# Reading the interface of a minibinder against a SnoaL-like protein

The binder covers a surface on a SnoaL-like domain-containing protein from Alphaproteobacteria, where helices, strand residues and loops form a largely nonpolar track bordered by charged groups. The binder, an 88-residue miniprotein, lays its first helix along this track. Every structure here is a computed model, and every binding outcome is a prediction rather than a measurement.

Target sequence: MTIDAKTFIDALRTLEDNSDVEPIAALFADGAEISNPLVEHGGRDGAAAFWTAYRGTFDSIHSEFRNIVEQDGVALLEWVSEGSVDGKDVRYGGVSVIESGERGITVFRTYFDPAKIGRVMSADVG

Starting binder: SKEKKEKRNWILFEMRYALKDYKAQGEVKGVDKDLIEKYADEIKALLKKASDNEDDDDLLIEVKDKLEEMAKALGVKSGFDLDELMYN

A model of the two together, with the target as the first chain:
Amino acid sequence: MTIDAKTFIDALRTLEDNSDVEPIAALFADGAEISNPLVEHGGRDGAAAFWTAYRGTFDSIHSEFRNIVEQDGVALLEWVSEGSVDGKDVRYGGVSVIESGERGITVFRTYFDPAKIGRVMSADVG
Amino acid sequence: SKEKKEKRNWILFEMRYALKDYKAQGEVKGVDKDLIEKYADEIKALLKKASDNEDDDDLLIEVKDKLEEMAKALGVKSGFDLDELMYN
Repeated sequence: MTIDAKTFIDALRTLEDNSDVEPIAALFADGAEISNPLVEHGGRDGAAAFWTAYRGTFDSIHSEFRNIVEQDGVALLEWVSEGSVDGKDVRYGGVSVIESGERGITVFRTYFDPAKIGRVMSADVG
Repeated sequence: SKEKKEKRNWILFEMRYALKDYKAQGEVKGVDKDLIEKYADEIKALLKKASDNEDDDDLLIEVKDKLEEMAKALGVKSGFDLDELMYN
């Protein structure tokens, strides 16, 4: 089943709000290629681990989506995410590419500037 | 310098992410929960110590070594090249 952006966003919202990884992990096809600048995983077990690690990294995290372009099983989602890590506020943006086929998401790639997070984490919060 | 501090903080963030990744992999494959938490607690403490002691880069090596030990002990895949991260 081809996964559209709304379905992905709804599942991501469930993960972010409720820490429930099952809906988003279930969208991924066996053997899916999953990556961001930090880590790369594959397969169904890789999706559950990938999204568990994502959610567990943040005390809280919420993503707002801006430009969304969908065509022929490909979705490009521009987003801004905001939350906290170890009590420090973070806000960063990026783009995710979702390719899906008949069995679910087959490719998930995320692009963001890791230096942006380093600059935020080094900021004086005291 | 600001550039050195920003790079060090990115290294610490990536090490924190690696901890979460190894823990998540262990949980998904059903590794003993007590073993996972033992490593997680040790590495969290080292990460806090490294964060509190900004001039002690030996603490980054301690975190890296313990993360490598965790990945081996849990039988999980390391998707991180922490040596290259520290030295480009």

Each design is built on and compared with the template, meaning the best design so far. Replacements are always in the binder.

## Design 1: p.Glu6Arg + p.Arg16Gln

Glu6 rests against target Arg119. Arg16 hydrogen-bonds to the target's Thr57 backbone, touches Val85 and forms a salt bridge with Asp86. Do these replacements leave affinity intact?

Result: No, predicted affinity drops sharply, and no reliable bound arrangement emerges. Gln16 cannot form a salt bridge and Arg6 may repel target Arg119, so either could be responsible.

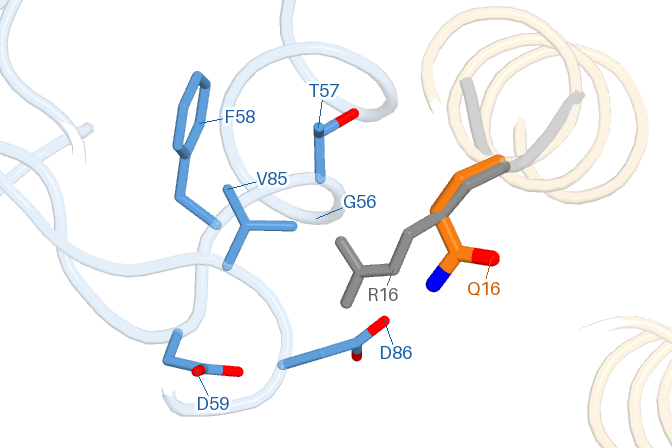
Close-up of p.Arg16Gln laid onto the template's pose near target Thr57, Val85 and Asp86, with the old side chain gray, the new one orange and target residues blue. Dashes in these pictures mark polar contacts in a single prediction; the text goes by what most predictions agree on, which may be fewer bonds.

## Design 2: p.Glu6His + p.Glu14Asp

Glu6 touches target Arg119, and Glu14 touches target Leu38. Does this pair undermine what the template does well?

Result: Yes, it badly undermines predicted binding, leaving the binder's placement uncertain. His6 gives up a negative charge near the arginine, while aspartate is shorter than glutamate and less suited to a helix. Both may matter.

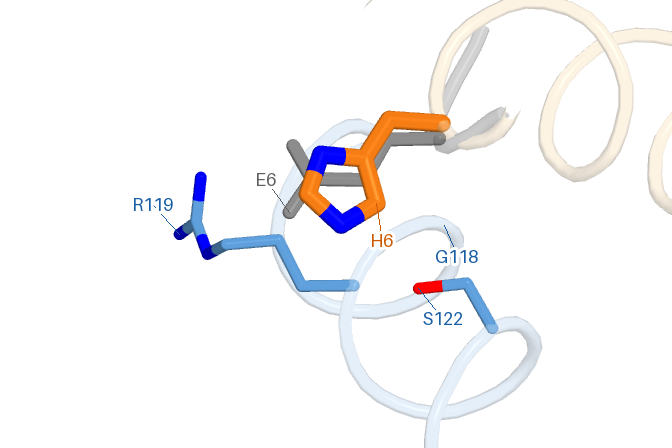
The p.Glu6His replacement, laid onto the template's pose near target Arg119 and Ser122.

## Design 3: p.Arg16Asn + p.Val28Tyr

Arg16 engages target Thr57, Val85 and Asp86, while Val28 sits against target Asp45, Ala48 and Ala49. How is the thermodynamic favourability of binding affected?

Result: It goes down in the prediction, with no dependable pose to inspect. Asn16 lacks arginine's charge and reach, and Tyr28 may be too bulky against the target helix.

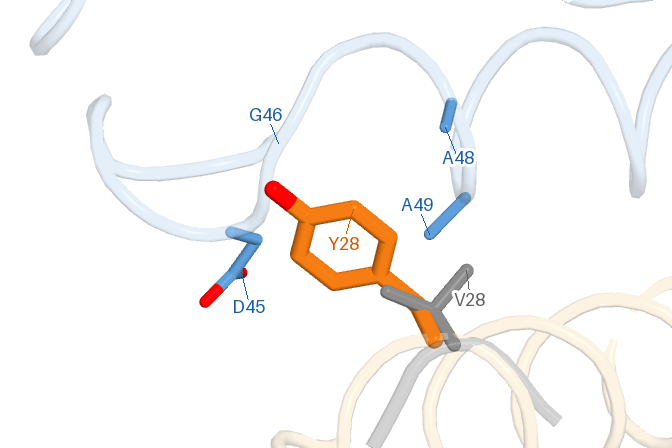
The p.Val28Tyr replacement beside target Asp45, Ala48 and Ala49.

## Design 4: p.Phe13Tyr + p.Glu27Ala

Phe13 nestles among target Leu38, Thr57, Val85 and Ile117, whereas Glu27 only grazes target Thr52. Quick sanity check: gain, loss, or wash?

Result: A large predicted loss, and the model cannot place the binder with confidence. Burying a hydroxyl among mostly nonpolar groups is a plausible cause, though Ala27 cannot be excluded.

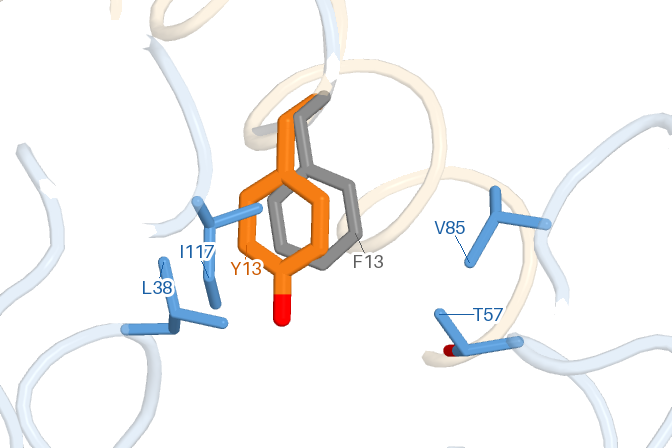
The p.Phe13Tyr replacement, laid onto the template's pose among target Leu38, Thr57, Val85 and Ile117.

## Design 5: p.Phe80Trp

Phe80, in a binder loop, leans on target Leu38 and Val39. Is the tryptophan variant a stronger binder?

Result: No, it is predicted to be weaker, and its docking is unresolved. Tryptophan keeps the aromatic character, but its larger ring system may fit this patch poorly.

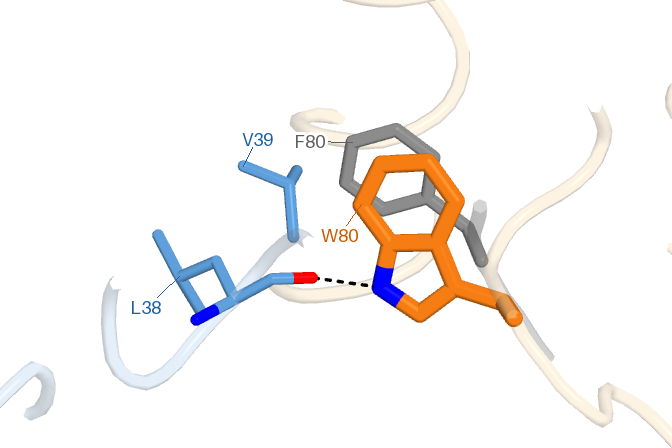
The p.Phe80Trp replacement beside target Leu38 and Val39.

## Design 6: p.Arg16Tyr + p.Asp21Leu

Arg16 pairs with target Asp86, and Asp21 hydrogen-bonds to target His41. Is binding impaired by replacing both?

Result: Yes, modelled binding is severely impaired, with no trustworthy complex. Tyrosine cannot supply the charge pair, nor leucine the hydrogen bond, so two polar anchors probably disappear together.

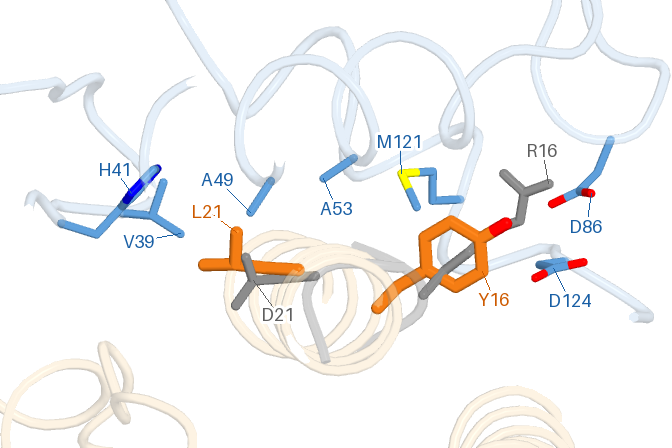
The p.Arg16Tyr + p.Asp21Leu replacements, with target Val39, His41, Asp86 and Met121.

## Design 7: p.Ala24Trp

Ala24 lies against Ala49, Thr52 and Ala53 of a target helix. Does tryptophan here leave affinity intact?

Result: No, predicted affinity falls steeply, and no convincing pose remains. The helices approach closely here, probably leaving room for little more than a methyl group.

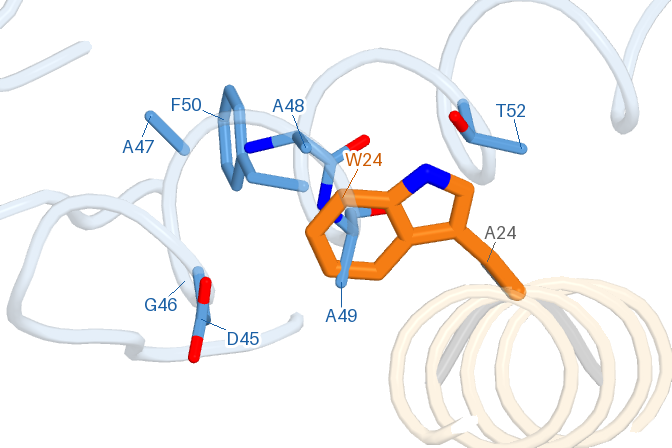
The p.Ala24Trp replacement, laid onto the template's pose near target Ala49 and Thr52.

## Design 8: p.Trp10Thr

Trp10, in the binder's first helix, rests on target Pro114. Does threonine undermine what the template does well?

Result: No, it builds on it with a large predicted gain, and this design becomes the template. Thr10 touches target Pro114 and Ala115. Binder Asn9 now reaches target Gly118, and Arg16 settles against target Thr57 while losing its bridge to Asp86. Removing the bulky ring may let the helix seat better.

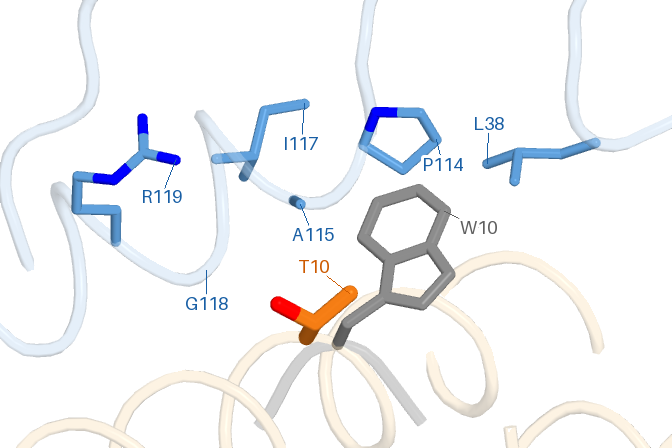
The p.Trp10Thr replacement beside target Pro114, Ala115 and Gly118.

## Design 9: p.Glu14Asp + p.Gln25Met

In the new template, Glu14 touches target Leu38 and Pro114, and Gln25 touches target His41. What happens to the favourability of binding?

Result: It goes down steeply in the prediction. Met25 adds contact with target Ala49, but Asp14 no longer reaches Pro114. Binder Arg16 regains target Asp86 yet leaves Thr57 and Val85, suggesting a shifted helix. Both designs containing Asp14 fare poorly, though neither isolates it.

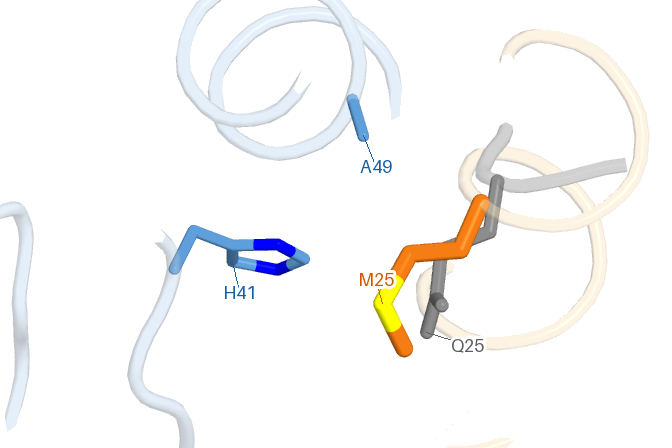
The p.Gln25Met replacement beside target His41 and Ala49.

## Design 10: p.Arg16Glu + p.Lys20Arg

Arg16 now engages target Thr57 and Val85 and pairs with Asp59. Lys20 lies across target Ala53, Gly56 and Thr57. Gain, loss, or wash?

Result: A heavy predicted loss. Glu16 puts a negative charge close to target Asp86. Arg20 hydrogen-bonds to the target's Gly56 backbone but leaves Ala53. Repulsion at position 16 is the likelier cause, although the effects are not separated.

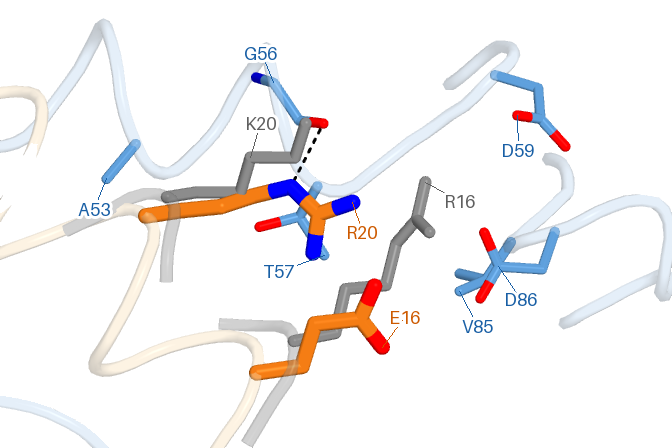
The p.Arg16Glu + p.Lys20Arg replacements near target Gly56, Thr57, Asp59 and Asp86.

## Design 11: p.Asp21Tyr + p.Phe80Trp

Asp21 touches target Val39 and hydrogen-bonds to His41, while Phe80 has no consistent partner in this template. Is this variant a stronger binder?

Result: No, it is predicted to be much weaker. Tyr21 keeps the His41 bond and reaches target Ala49, and Trp80 meets target Leu38 and Val39. However, binder Arg16 loses target Thr57 and Ala24 loses target Ala53, so the added bulk may displace the helix.

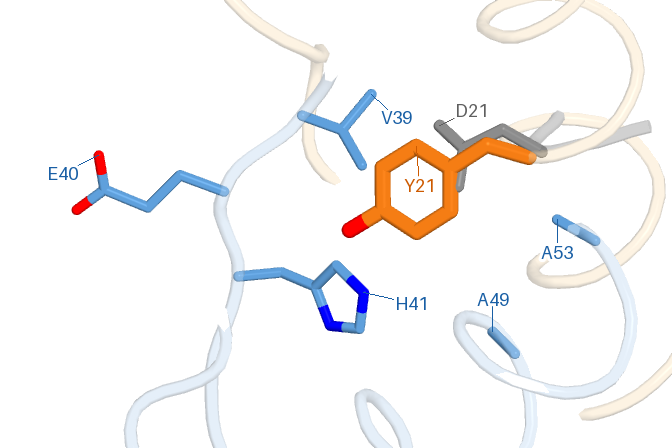
The p.Asp21Tyr replacement among target Val39, His41 and Ala49.

## Design 12: p.Lys77Tyr

Lys77, in a binder loop, hydrogen-bonds to the backbone of target Glu40. Is binding impaired by tyrosine here?

Result: Yes, predicted binding is impaired. Tyr77 only brushes Glu40. Losing both the hydrogen bond and a positive charge near this acidic residue probably accounts for it.

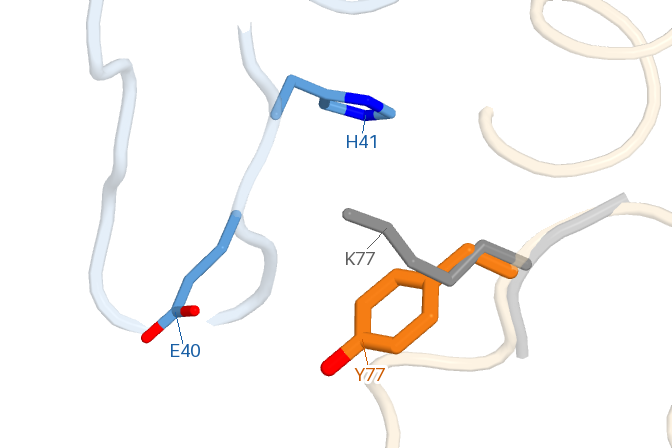
The p.Lys77Tyr replacement beside target Glu40 and His41.

## Design 13: p.Asp21Tyr

Asp21, which contacts target Val39 and His41, is now replaced on its own. Does affinity stay intact?

Result: No, predicted affinity drops sharply. Tyr21 lies against target Val39, Ala49 and Phe50, without the His41 bond. Binder Arg16 again loses target Thr57, and Asn9 loses its bond to target Ser122, despite added salt bridges. Tyrosine is harmful by itself, probably because its ring disturbs how the helix sits.

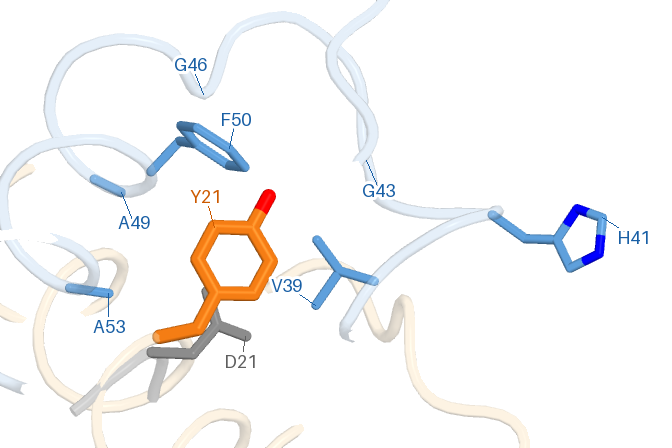
The p.Asp21Tyr replacement among target Val39, His41, Ala49 and Phe50.

## Design 14: p.Arg16Lys + p.Leu47Arg

Arg16 engages target Thr57, Val85 and Asp59. Leu47, on the binder's second helix, makes no lasting target contact. Does this pair undermine the template's strengths?

Result: No, it builds on them. Predicted binding improves, and this becomes the template, with Thr10 retained. Lys16 stays against target Thr57, and both Lys16 and Arg47 form salt bridges with target Asp86. Two positive charges plausibly suit this acidic loop, though the credit cannot be divided.

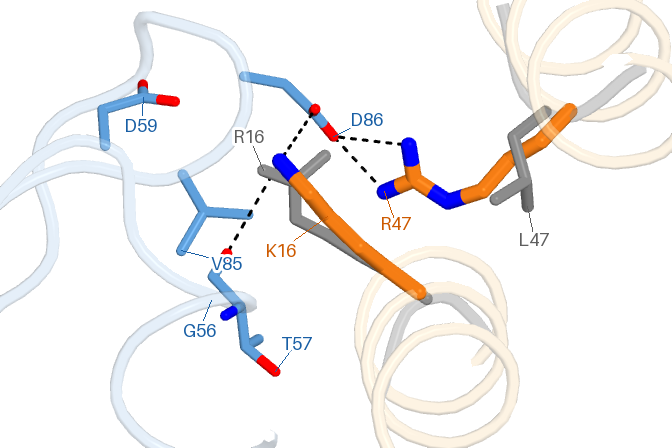
The p.Arg16Lys + p.Leu47Arg replacements near target Thr57, Asp59 and Asp86.

## Design 15: p.Glu14Lys + p.Tyr17Lys

Glu14 touches target Leu38. Tyr17 hydrogen-bonds to target Asn36 and covers Leu38, Val39 and Thr57. How does the favourability of binding respond?

Result: It falls a long way in the prediction, and the binder has no well-defined position. Lys17 probably cannot match tyrosine's broad nonpolar contact, and the charge reversal at position 14 may contribute.

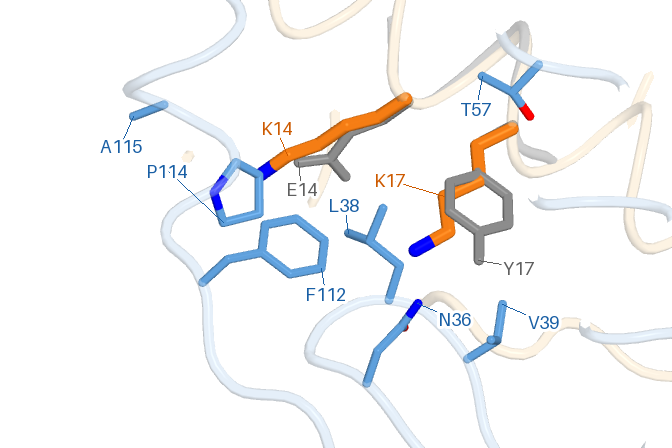
The p.Glu14Lys + p.Tyr17Lys replacements, laid onto the template's pose near target Asn36, Leu38, Val39 and Thr57.

## Design 16: p.Asn9Asp + p.Phe80Leu

Asn9 touches target Gly118 and Met121 and hydrogen-bonds to Ser122. Phe80 rests on target Leu38 and Val39. Gain, loss, or wash?

Result: A predicted wash, so the template stays. Asp9 keeps Gly118 and Ser122, loses Met121 and gains a salt bridge with target Lys88. Leu80 retains only Leu38. The charge pair may offset the lost packing, or both replacements may be nearly neutral.

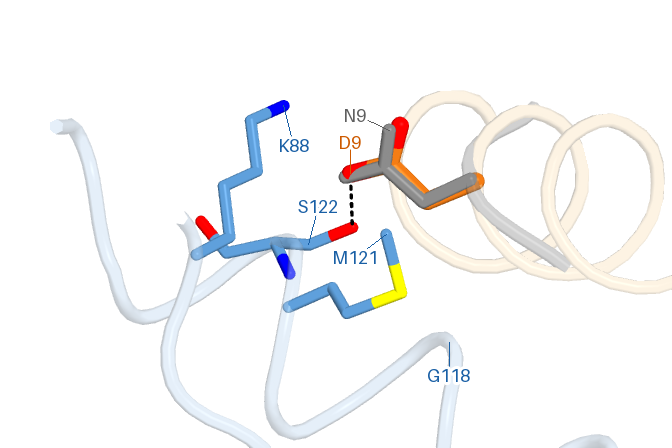
The p.Asn9Asp replacement near target Lys88, Gly118 and Ser122.

## Design 17: p.Ala24Val + p.Ser51Arg

Ala24 sits against target Ala49 and Thr52, while Ser51, on the second helix, has no regular target partner. Is this variant a stronger binder?

Result: No, it is predicted to be weaker. Val24 keeps the same neighbours and Arg51 pairs with target Asp86, but binder Val28 loses target Ala49. As with tryptophan, extra bulk at position 24 may push the helices apart, though Arg51 could share the blame.

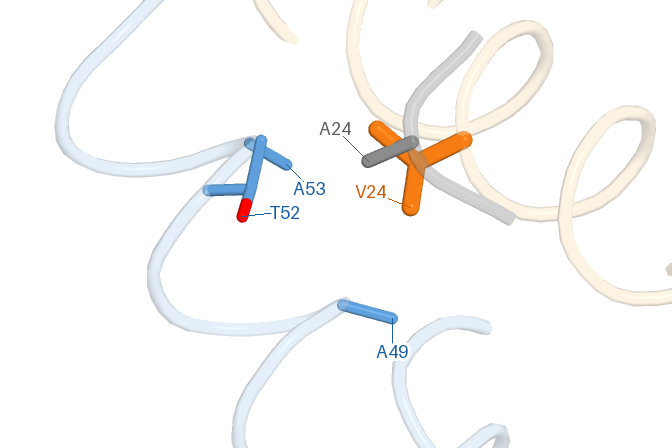
The p.Ala24Val replacement beside target Ala49, Thr52 and Ala53.

## Design 18: p.Asn9His + p.Phe13Met

Asn9 contacts target Gly118, Met121 and Ser122. Phe13 sits among target Thr57, Phe58, Val85 and Ile117. Is binding impaired by these replacements?

Result: Yes, predicted binding is greatly impaired. His9 keeps the Ser122 bond but leaves Gly118, and Met13 loses Thr57 and Phe58. A flexible methionine probably fills this pocket less well than a flat ring, although His9 may add to the loss.

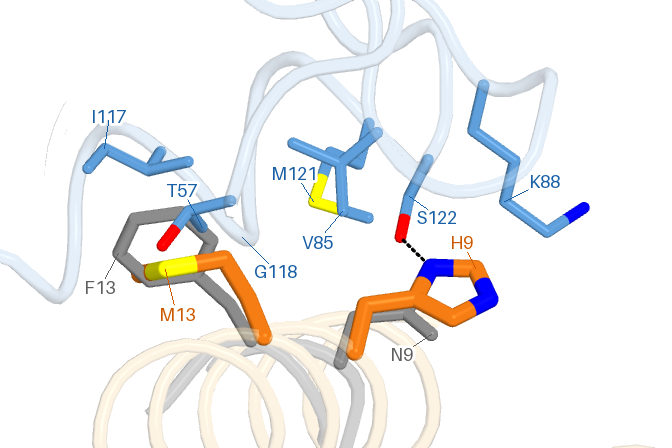
The p.Asn9His + p.Phe13Met replacements among target Thr57, Val85, Ile117, Gly118 and Ser122.

## Design 19: p.Ala71Val + p.Gly79Gln

Ala71, on the third helix, makes no persistent target contact, and Gly79, in a loop, just skims target Leu38. Does this pair leave affinity intact?

Result: Predicted affinity actually increases, and both replacements are kept. Gln79 rests on target Val39 and hydrogen-bonds to the Glu40 backbone, while binder Lys77 gains a salt bridge with Glu40. Val71 stays off the interface. A better-anchored loop is the likely reason, though an indirect effect of Val71 remains possible.

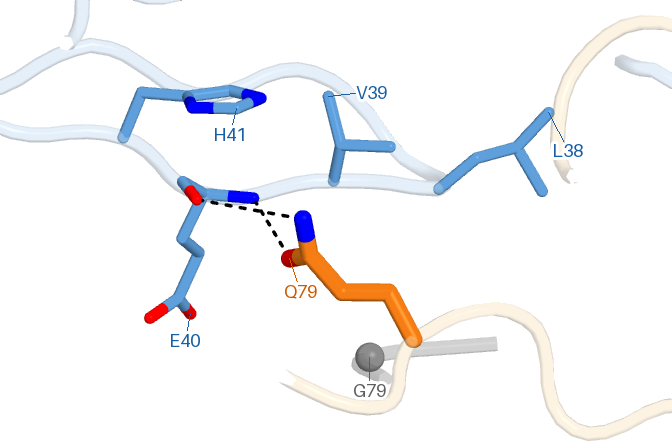
The p.Gly79Gln replacement beside target Val39 and Glu40.

## What does this target want from a binder?

Design 19 is the best overall, predicted to bind far better than the start, with a confidently modelled interface. It carries p.Trp10Thr + p.Arg16Lys + p.Leu47Arg + p.Ala71Val + p.Gly79Gln.

Final binder: SKEKKEKRNTILFEMKYALKDYKAQGEVKGVDKDLIEKYADEIKALRKKASDNEDDDDLLIEVKDKLEEMVKALGVKSQFDLDELMYN

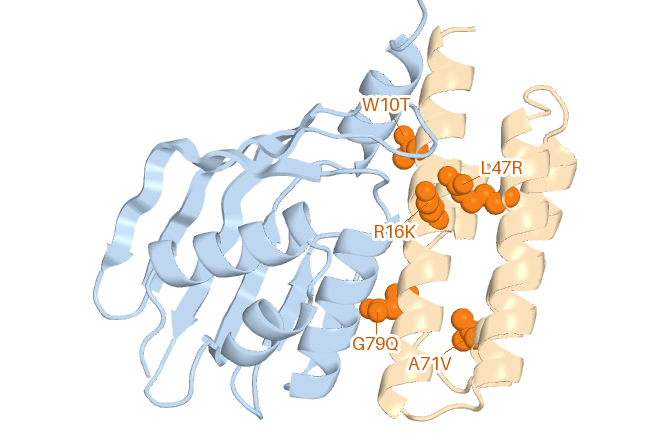
The whole final complex, with the target pale blue, the binder pale orange and side chains that differ from the start as orange spheres.

The predictions favor an aromatic centre on the first helix, with Phe13 against target Thr57, Phe58, Val85 and Ile117, and Tyr17 over target Leu38 and Val39, bonded to Asn36. Around it, they favor Asn9, or perhaps aspartate, at target Ser122, glutamate at position 14, and compact, polar Asp21 at target His41. Small side chains suit positions 10 and 24.

At the edges, they favor positive charges at binder positions 16 and 47, facing the target's Asp59 and Asp86 region, and a loop that holds target Leu38 through Glu40 with Lys77, Gln79 and Phe80.

Single replacements argue against tryptophan at 10, 24 or 80 and tyrosine at 21 or 77. Paired replacements argue, less directly, against removing the positive charge at 16 or replacing either central aromatic. Added contacts are no guarantee of better predicted binding, especially when they appear to unseat the main helix.